# Shaping a helical minibinder against a CopG domain protein

The starting design was a 79-residue minibinder of three helices, modelled against a ribbon-helix-helix CopG domain-containing protein from Methylobacteriaceae. It lay across a largely hydrophobic, helical surface of the target.

Target sequence: MKRPLPSVLGVKLSSDLRGRIAKAAAAEGVSDSAWLRLRALDALGLESAVDAASGPRPRIPPEEQAVLAGALRDLGALYEPLSRSTVNADEIKAGLDRIRGAVMPIVIGLNARSA

Starting binder: SVLREILKKILEQIDDFKEILKGQNKFLQKILSINKKIFKLLEKLVDSDDEEERAEILRALKKARKELEKAFEEYDASQ

In silico complex, binder last:
């Protein structure tokens, strides 16, 4: 079975080291994997257009990921009012608006970091 | 119909969320895919007049809702 670029390497880390990597990656505005990849290239003295082609990848911080997970739970919960014999459109729209309102600041922040 | 428009908006929001989470968290991508399945099944249900087809859709919905609960358990365990 073929994998596209990239190959995947699993690395087990202590909780402390994982946390330090996450801090360093956040300070540079990149994902943990991008941070590690750049450091590996640097340590090996390599420049590979293919391995570096993604550039820094913005990472959604853990607090914002928790907000997204909650929004996705609220999104799934819309099944219940949609499955009733009488559907209240205003209730559904209000729910969707609340979900959008929770997500939009994250999208705006992600887009700003990607610019 | 209003209901069909609401379902289209929900499906569009799911696609937007999938783009936001691209490359970020595989468990949230799975949750989004299951949510998309559920709301597409609801869209099919809105368009269905055949009782046997509707029963099949409802069974698929029940299964997908259980899949969604499990996907959230996997996300929580992965933190």

The binder's helix 1 ran along the target's Ile92, Leu96, Ile99 and Val103, and the following loop reached the target's Pro58, Ile60 and Gln65. Helices 2 and 3 covered the target's stretch from Ala69 to Leu82, where the binder's Asp76 formed a salt bridge with Arg73.

Every structure and effect described here was computed, and none was measured. Each trial made substitutions in the template, meaning the best binder so far, and was compared with it.

## Helix 1 and the patch around the target's Tyr79

The first trial combined Q13G and F17N in helix 1. The binder's Gln13 had only grazed the target's Leu96 and Arg100, while Phe17 had rested on Leu72, Ile99 and Val103. The pair was predicted to impair binding severely, and no reliable pose emerged. Glycine can destabilize a helix and polar asparagine is a poor match for a greasy surface, so either could have contributed.

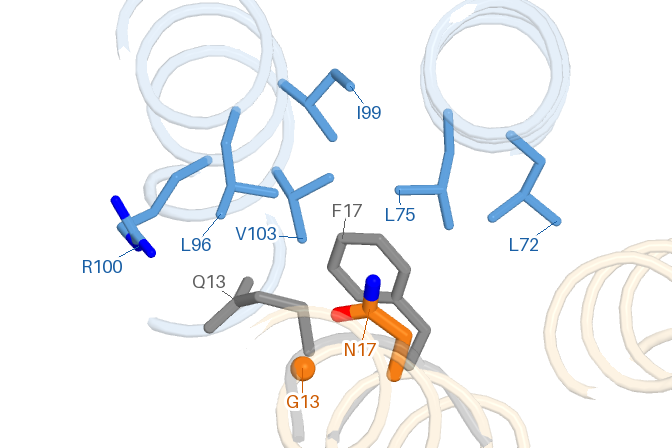
F17N and Q13G, laid onto the earlier pose, with old side chains in gray, new ones in orange and the target's Leu72, Leu96, Ile99 and Val103 among the residues in blue. In every panel, a dashed line is a polar contact in that particular model; the description keeps to bonds found in a majority of the models.

Next came I38H in helix 2, where isoleucine had lightly touched the target's Tyr79. Predicted binding hardly moved, so the template stayed. Histidine packed against the tyrosine, but the closer contact may only have offset the loss of a hydrophobic side chain.

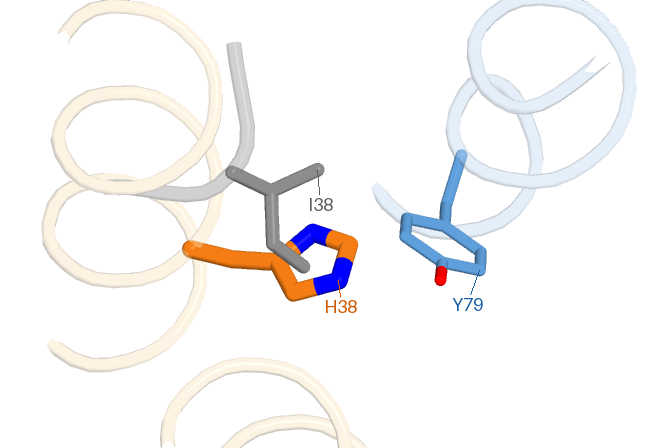
I38H beside the target's Tyr79.

The third trial made L7Y, N25L and L42I together. The binder's Leu7 had contacted the target's Leu82, Asn25 had hydrogen-bonded to Gln65, and Leu42 had lain against Tyr79 and Leu82. A large loss of binding was predicted, and the binder could not be placed with confidence. Two substitutions reshaped the packing around the target's Leu82, a possible cause that this trial could not isolate.

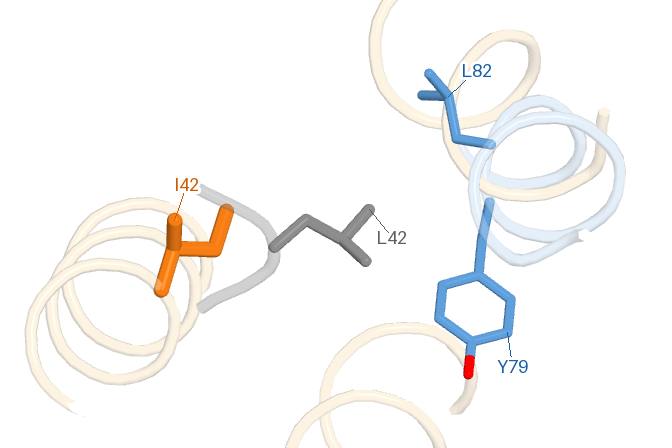
L42I, laid onto the earlier pose, with the target's Tyr79 and Leu82.

L61D changed a helix 3 leucine that had packed against the target's Tyr79. This substitution alone was predicted to impair binding greatly, again leaving no trustworthy pose. Aspartate is short, charged and costly to shield from water, so it probably disrupted either the tyrosine contact or the binder's own packing.

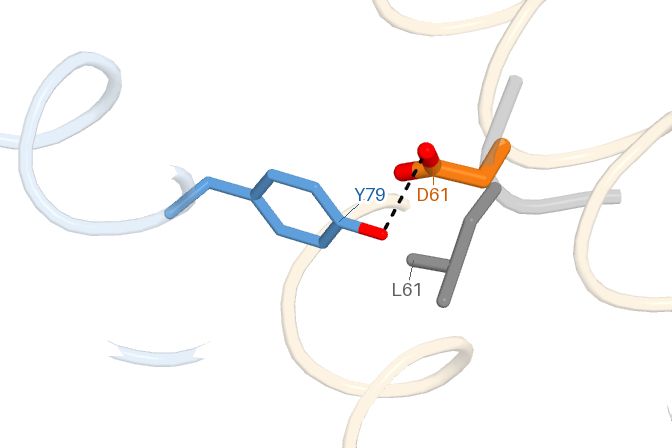
L61D next to the target's Tyr79.

## The end of helix 1 and the adjoining loop

Trial 5 brought together F17I, N25L and L61M. The binder's Phe17 had touched the target's Leu72, Ile99 and Val103, Asn25 had bonded to Gln65, and Leu61 had met Tyr79. The combination was predicted to impair binding. Ile17 kept the target's Leu72 and Val103 but lost Ile99, while Leu25 packed on Ile60 and Gln65, and Met61 stayed on Tyr79. Isoleucine's shorter reach was one plausible explanation.

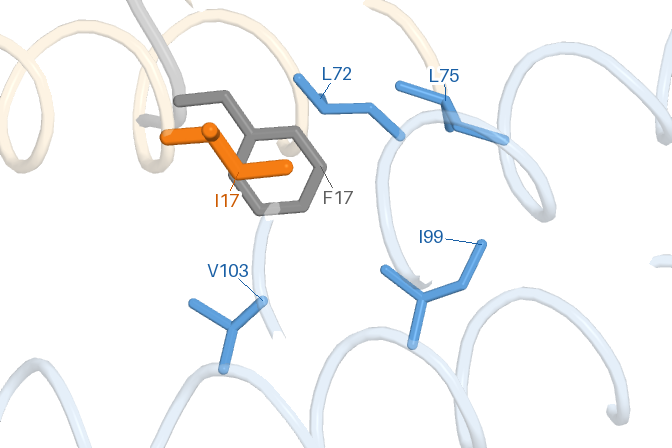
F17I among the target's Leu72, Leu75, Ile99 and Val103.

N25L was then tried alone, removing the loop's hydrogen bond to the target's Gln65. Binding was predicted to stay much the same, and the template was retained. Leucine lay against the target's Ile60 and Gln65, so the hydrogen bond appeared dispensable. This also pointed to the accompanying substitutions as the likelier causes of the losses in trials 3 and 5.

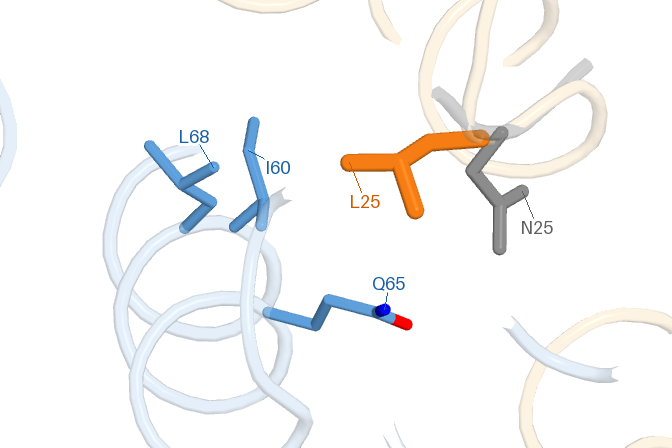
N25L with the target's Ile60, Gln65 and Leu68.

Trial 7 introduced L3M, F17W and N35F. The binder's Leu3 had rested on the target's Val87 and Phe17 on Leu72, Ile99 and Val103, while Asn35 had skimmed Leu72, Leu75 and Gly76. Predicted binding fell sharply, and the binder adopted a different pose. Met3 moved to the target's Ile60, Gln65 and Leu68, Trp17 to the region around Tyr79, and Phe35 to Leu96, Ile99 and Arg100. The larger rings may not have fitted the original arrangement.

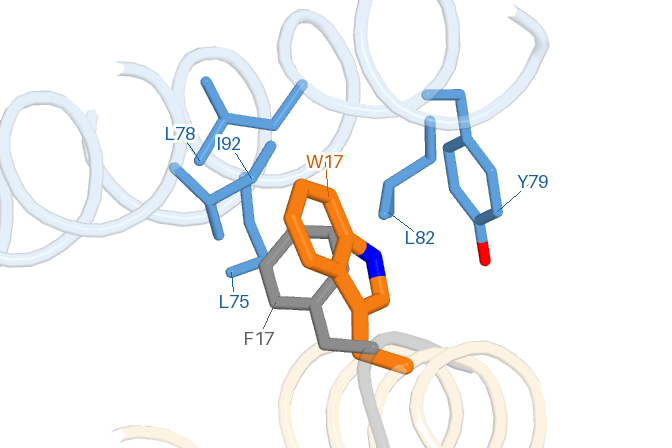
F17W near the target's Leu75, Leu78, Tyr79, Leu82 and Ile92, with the old binder laid onto the new pose.

F17A cut back the ring that had spanned the target's Leu72, Ile99 and Val103. It was predicted to impair binding heavily. Alanine merely brushed the target's Leu68, and the binder also lost contacts from Phe39 to Leu78 and from Leu61 to Tyr79. A new salt bridge between the binder's Glu19 and the target's Arg57 did not make up the difference. The ring probably anchored the interface by filling space between target helices.

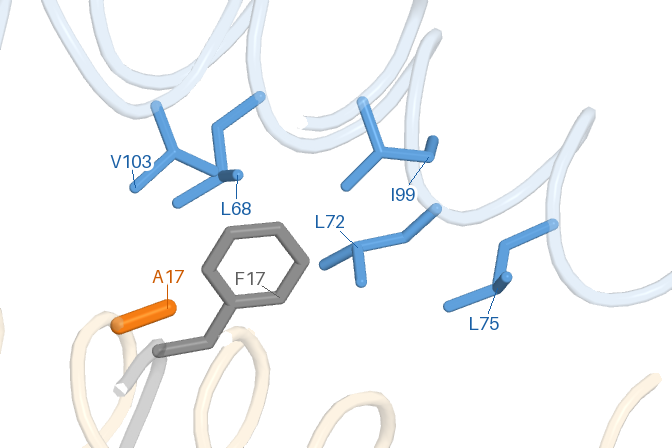
F17A with the target's Leu68, Leu72, Leu75, Ile99 and Val103.

Trial 9 paired Q13L with K22R. The binder's Gln13 had sat loosely by the target's Leu96 and Arg100, and Lys22 in the loop had made no lasting contact. Together they were predicted to improve binding, and this variant became the template. Leu13 lightly touched the target's Leu75, Leu96 and Ile99, while Arg22 lay near Arg57, a like charge. The binder's Glu19 gained a salt bridge to that arginine, and Phe17 reached the target's Ala71. Leucine plausibly suited the nonpolar surroundings, though neither substitution was tested alone.

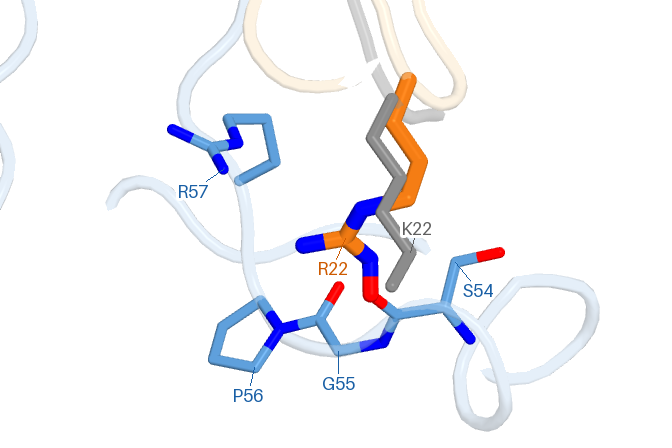
K22R near the target's Ser54, Gly55, Pro56 and Arg57.

## Around the target's Leu72 and Arg57

L28W and F72I came next. The binder's Leu28 had packed on the target's Ala69 and Leu72, and its Phe72 on the target's Leu72 and Arg73. The prediction was that binding would be impaired. The pose shifted, with Trp28 adding the target's Leu68 and Ile72 keeping only Arg73. The binder's Ile14 and Phe17 lost the target's Leu75 and Ile99, respectively. Extra bulk at one site and less at the other may have tilted the bundle.

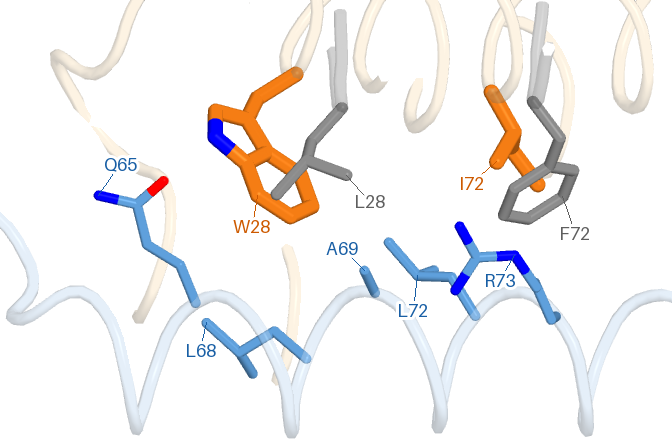
L28W and F72I with the target's Gln65, Leu68, Ala69, Leu72 and Arg73.

R22M replaced the binder arginine that had sat close to the target's Arg57. No real change in binding was predicted, and Arg22 stayed in the template. Methionine packed against Arg57 without the like charge, suggesting that any repulsion had been mild and that the gain in trial 9 did not depend on arginine.

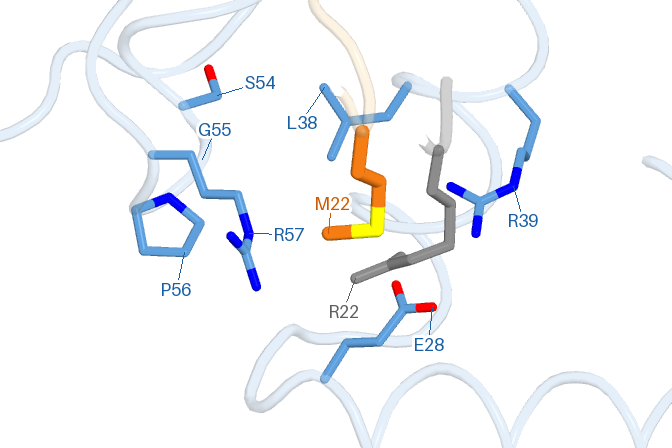
R22M beside the target's Arg57, with Glu28, Leu38, Arg39 and Pro56 also drawn.

N35I altered a helix 2 asparagine that had made only faint contact with the target's Leu72 and Gly76. This was predicted to improve binding and was carried forward. Isoleucine settled against the target's Leu72, Leu75 and Gly76, and the binder's Leu13 now packed on Ile99, although some other helix 1 contacts loosened. Glycine has no side chain, so it probably left a hollow that a medium-sized nonpolar residue could fill.

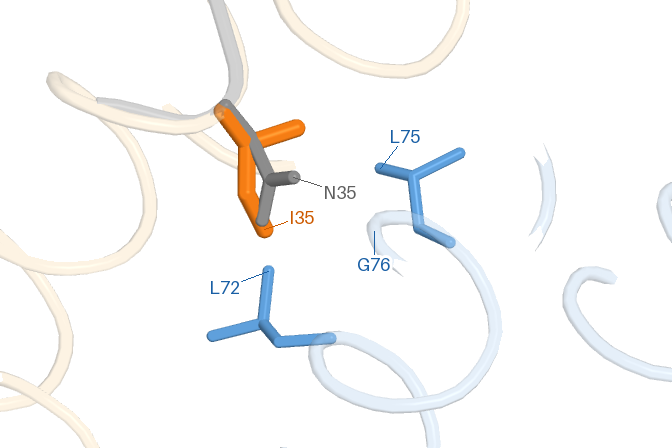
N35I against the target's Leu72, Leu75 and Gly76, with the old binder laid onto the new pose.

The following trial was Q24W. This loop glutamine had hydrogen-bonded to the target's backbone at Pro58 and Ile60 and packed on Arg59 and Ile60. Binding was predicted to be strongly impaired. Tryptophan contacted the target's Ile60, Leu68 and Leu110, but both backbone bonds were gone. Glutamine's amide can donate and accept hydrogen bonds, which probably secured the target's loop in a way that added bulk could not.

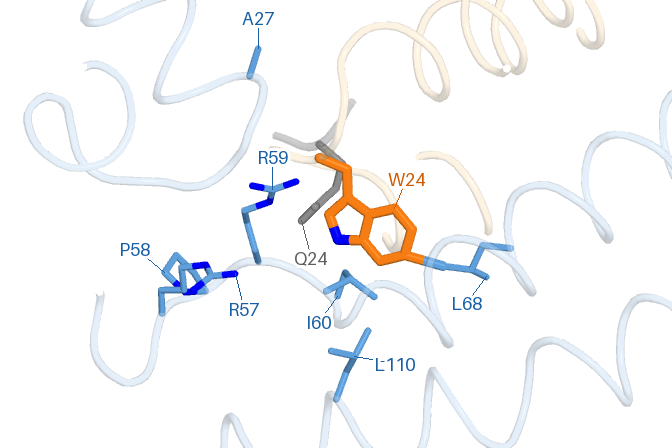
Q24W among the target's Pro58, Arg59, Ile60, Leu68 and Leu110.

Trial 14 joined N25K and F72Q. In this template the binder's Asn25 had packed on the target's Gln65, and Phe72 had covered Leu72 and Arg73. These substitutions were predicted to impair binding. Both new side chains kept only glancing contact with those partners. Because position 25 had tolerated leucine, the missing aromatic ring was the likelier cause, though lysine could not be excluded.

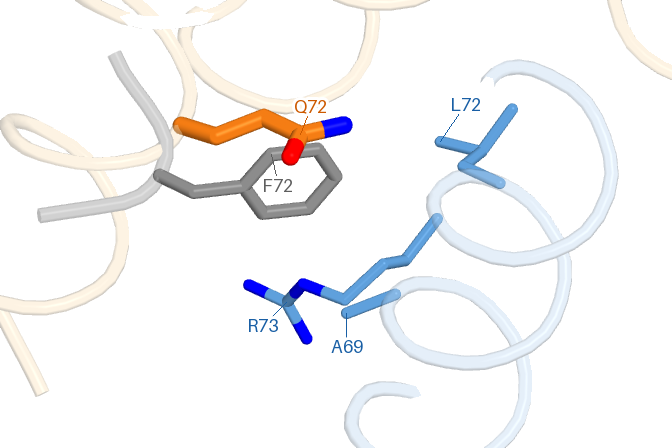
F72Q opposite the target's Ala69, Leu72 and Arg73.

## Along the helices and their edges

I10L exchanged one isomer for another in helix 1, where isoleucine had contacted the target's Leu78 and Leu96. Predicted binding weakened. Leucine kept the target's Leu96 but traded Leu78 for Leu82. The two side chains are similarly hydrophobic and branch at different carbons, so shape probably mattered here.

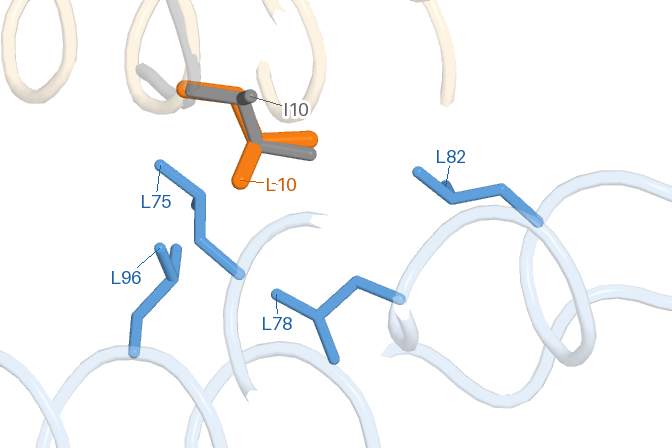
I10L with the target's Leu75, Leu78, Leu82 and Leu96.

L3F enlarged a residue near the binder's N-terminus that by now scarcely reached the target's Leu82 and Val87. The prediction was essentially unchanged, and leucine remained. Phenylalanine packed on both, and the binder's Asp16 gained a salt bridge to the target's Arg100. The contacts did not explain why no benefit followed.

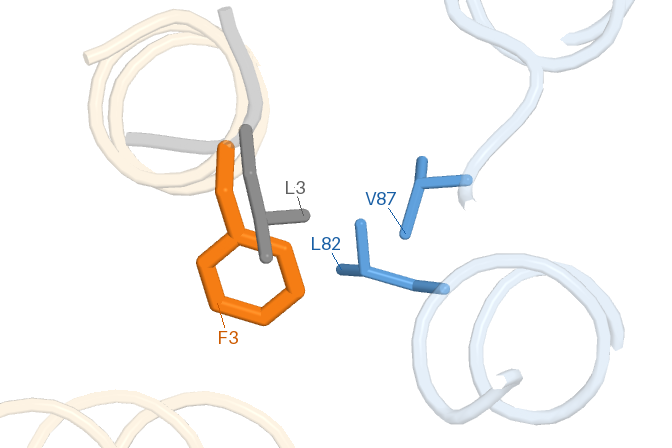
L3F beside the target's Leu82 and Val87.

N25S shortened the loop residue that had lain against the target's Gln65. It was predicted neither to improve nor to impair binding appreciably, and was not kept. Serine hardly reached Gln65, further evidence that this contact contributed little.

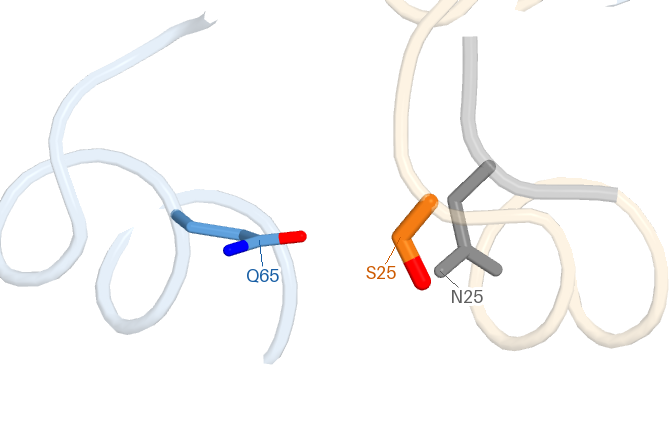
N25S near the target's Gln65.

L32E put a charge in helix 2, where leucine had packed against the target's Leu72. Predicted binding held about level, leaving the template as it was. Glutamate barely met Leu72, while the binder's Leu13 and Ile14 gained contacts with the target's Arg100 and Leu75, respectively. Position 32 probably lay near enough to the rim for the carboxylate to stay in water.

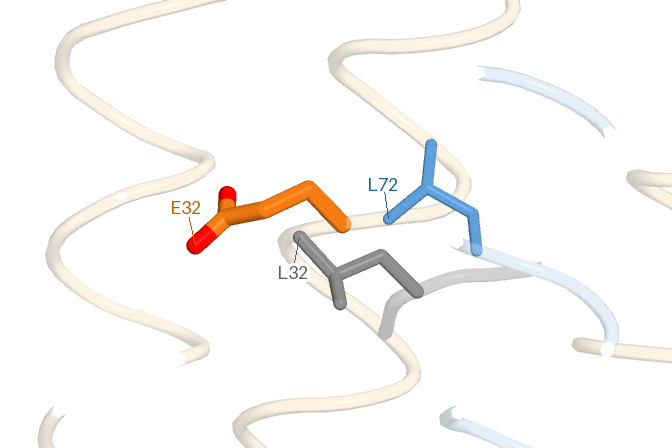
L32E next to the target's Leu72.

Trial 19 combined K9E, L42K and Y75W. The binder's Lys9 had grazed the target's Leu96 and Arg100, Leu42 had packed on Tyr79, and Tyr75 had rested on Ala69. The set was predicted to improve binding and became the template. Glu9 formed salt bridges with the target's Lys93 and Arg100, Lys42 lay along Tyr79 and Leu82, and Trp75 covered Gln65 as well as Ala69. Charge pairing and broader packing were both plausible contributors, but their shares could not be separated.

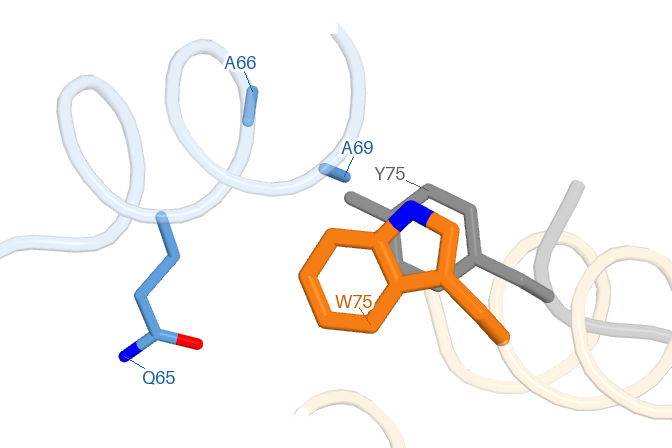
Y75W with the target's Gln65, Ala66 and Ala69.

## What the target wants from a binder

The best design carried K9E, Q13L, K22R, N35I, L42K and Y75W. It had a confidently modelled interface and was predicted to bind far better than the starting design.

Final binder: SVLREILKEILELIDDFKEILRGQNKFLQKILSIIKKIFKLKEKLVDSDDEEERAEILRALKKARKELEKAFEEWDASQ

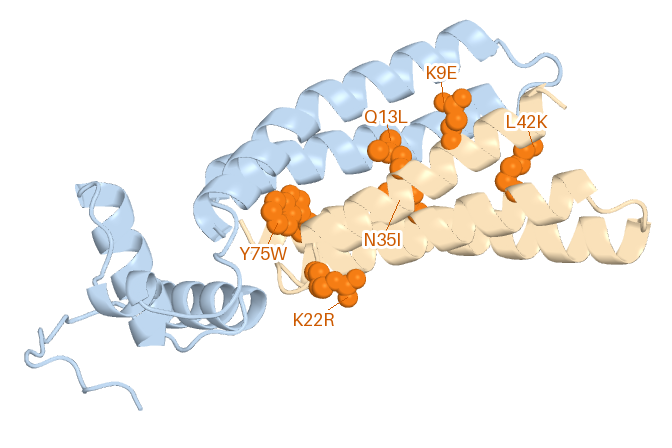
The final complex, with the target in pale blue, the binder in pale orange and side chains that differ from the start as orange spheres.

The predictions favored a closely fitted hydrophobic center. On the binder, that meant phenylalanine at 17 between the target's Leu72, Ile99 and Val103, isoleucine at 10 against Leu96, and isoleucine at 35 over Leu75 and Gly76. They also favored leucine at 61 beside the target's Tyr79, and glutamine at 24 to bond with the backbone of Pro58 and Ile60.

Support for other binder residues came only from combined substitutions. These were leucine at 13 and 28, phenylalanine at 72, lysine at 42, tryptophan at 75, and glutamate at 9 facing the target's Lys93 and Arg100. Binder positions 3, 22, 25, 32 and 38 tolerated the single substitutions tried, with no clear predicted gain.

The predictions argued against shrinking the binder's Phe17, placing aspartate at 61, changing the branching at 10 or trading the hydrogen bonds of Gln24 for bulk. Large rings added at 17, 28 or 35 also warranted caution, since they appeared in variants with a displaced pose and weaker predicted binding.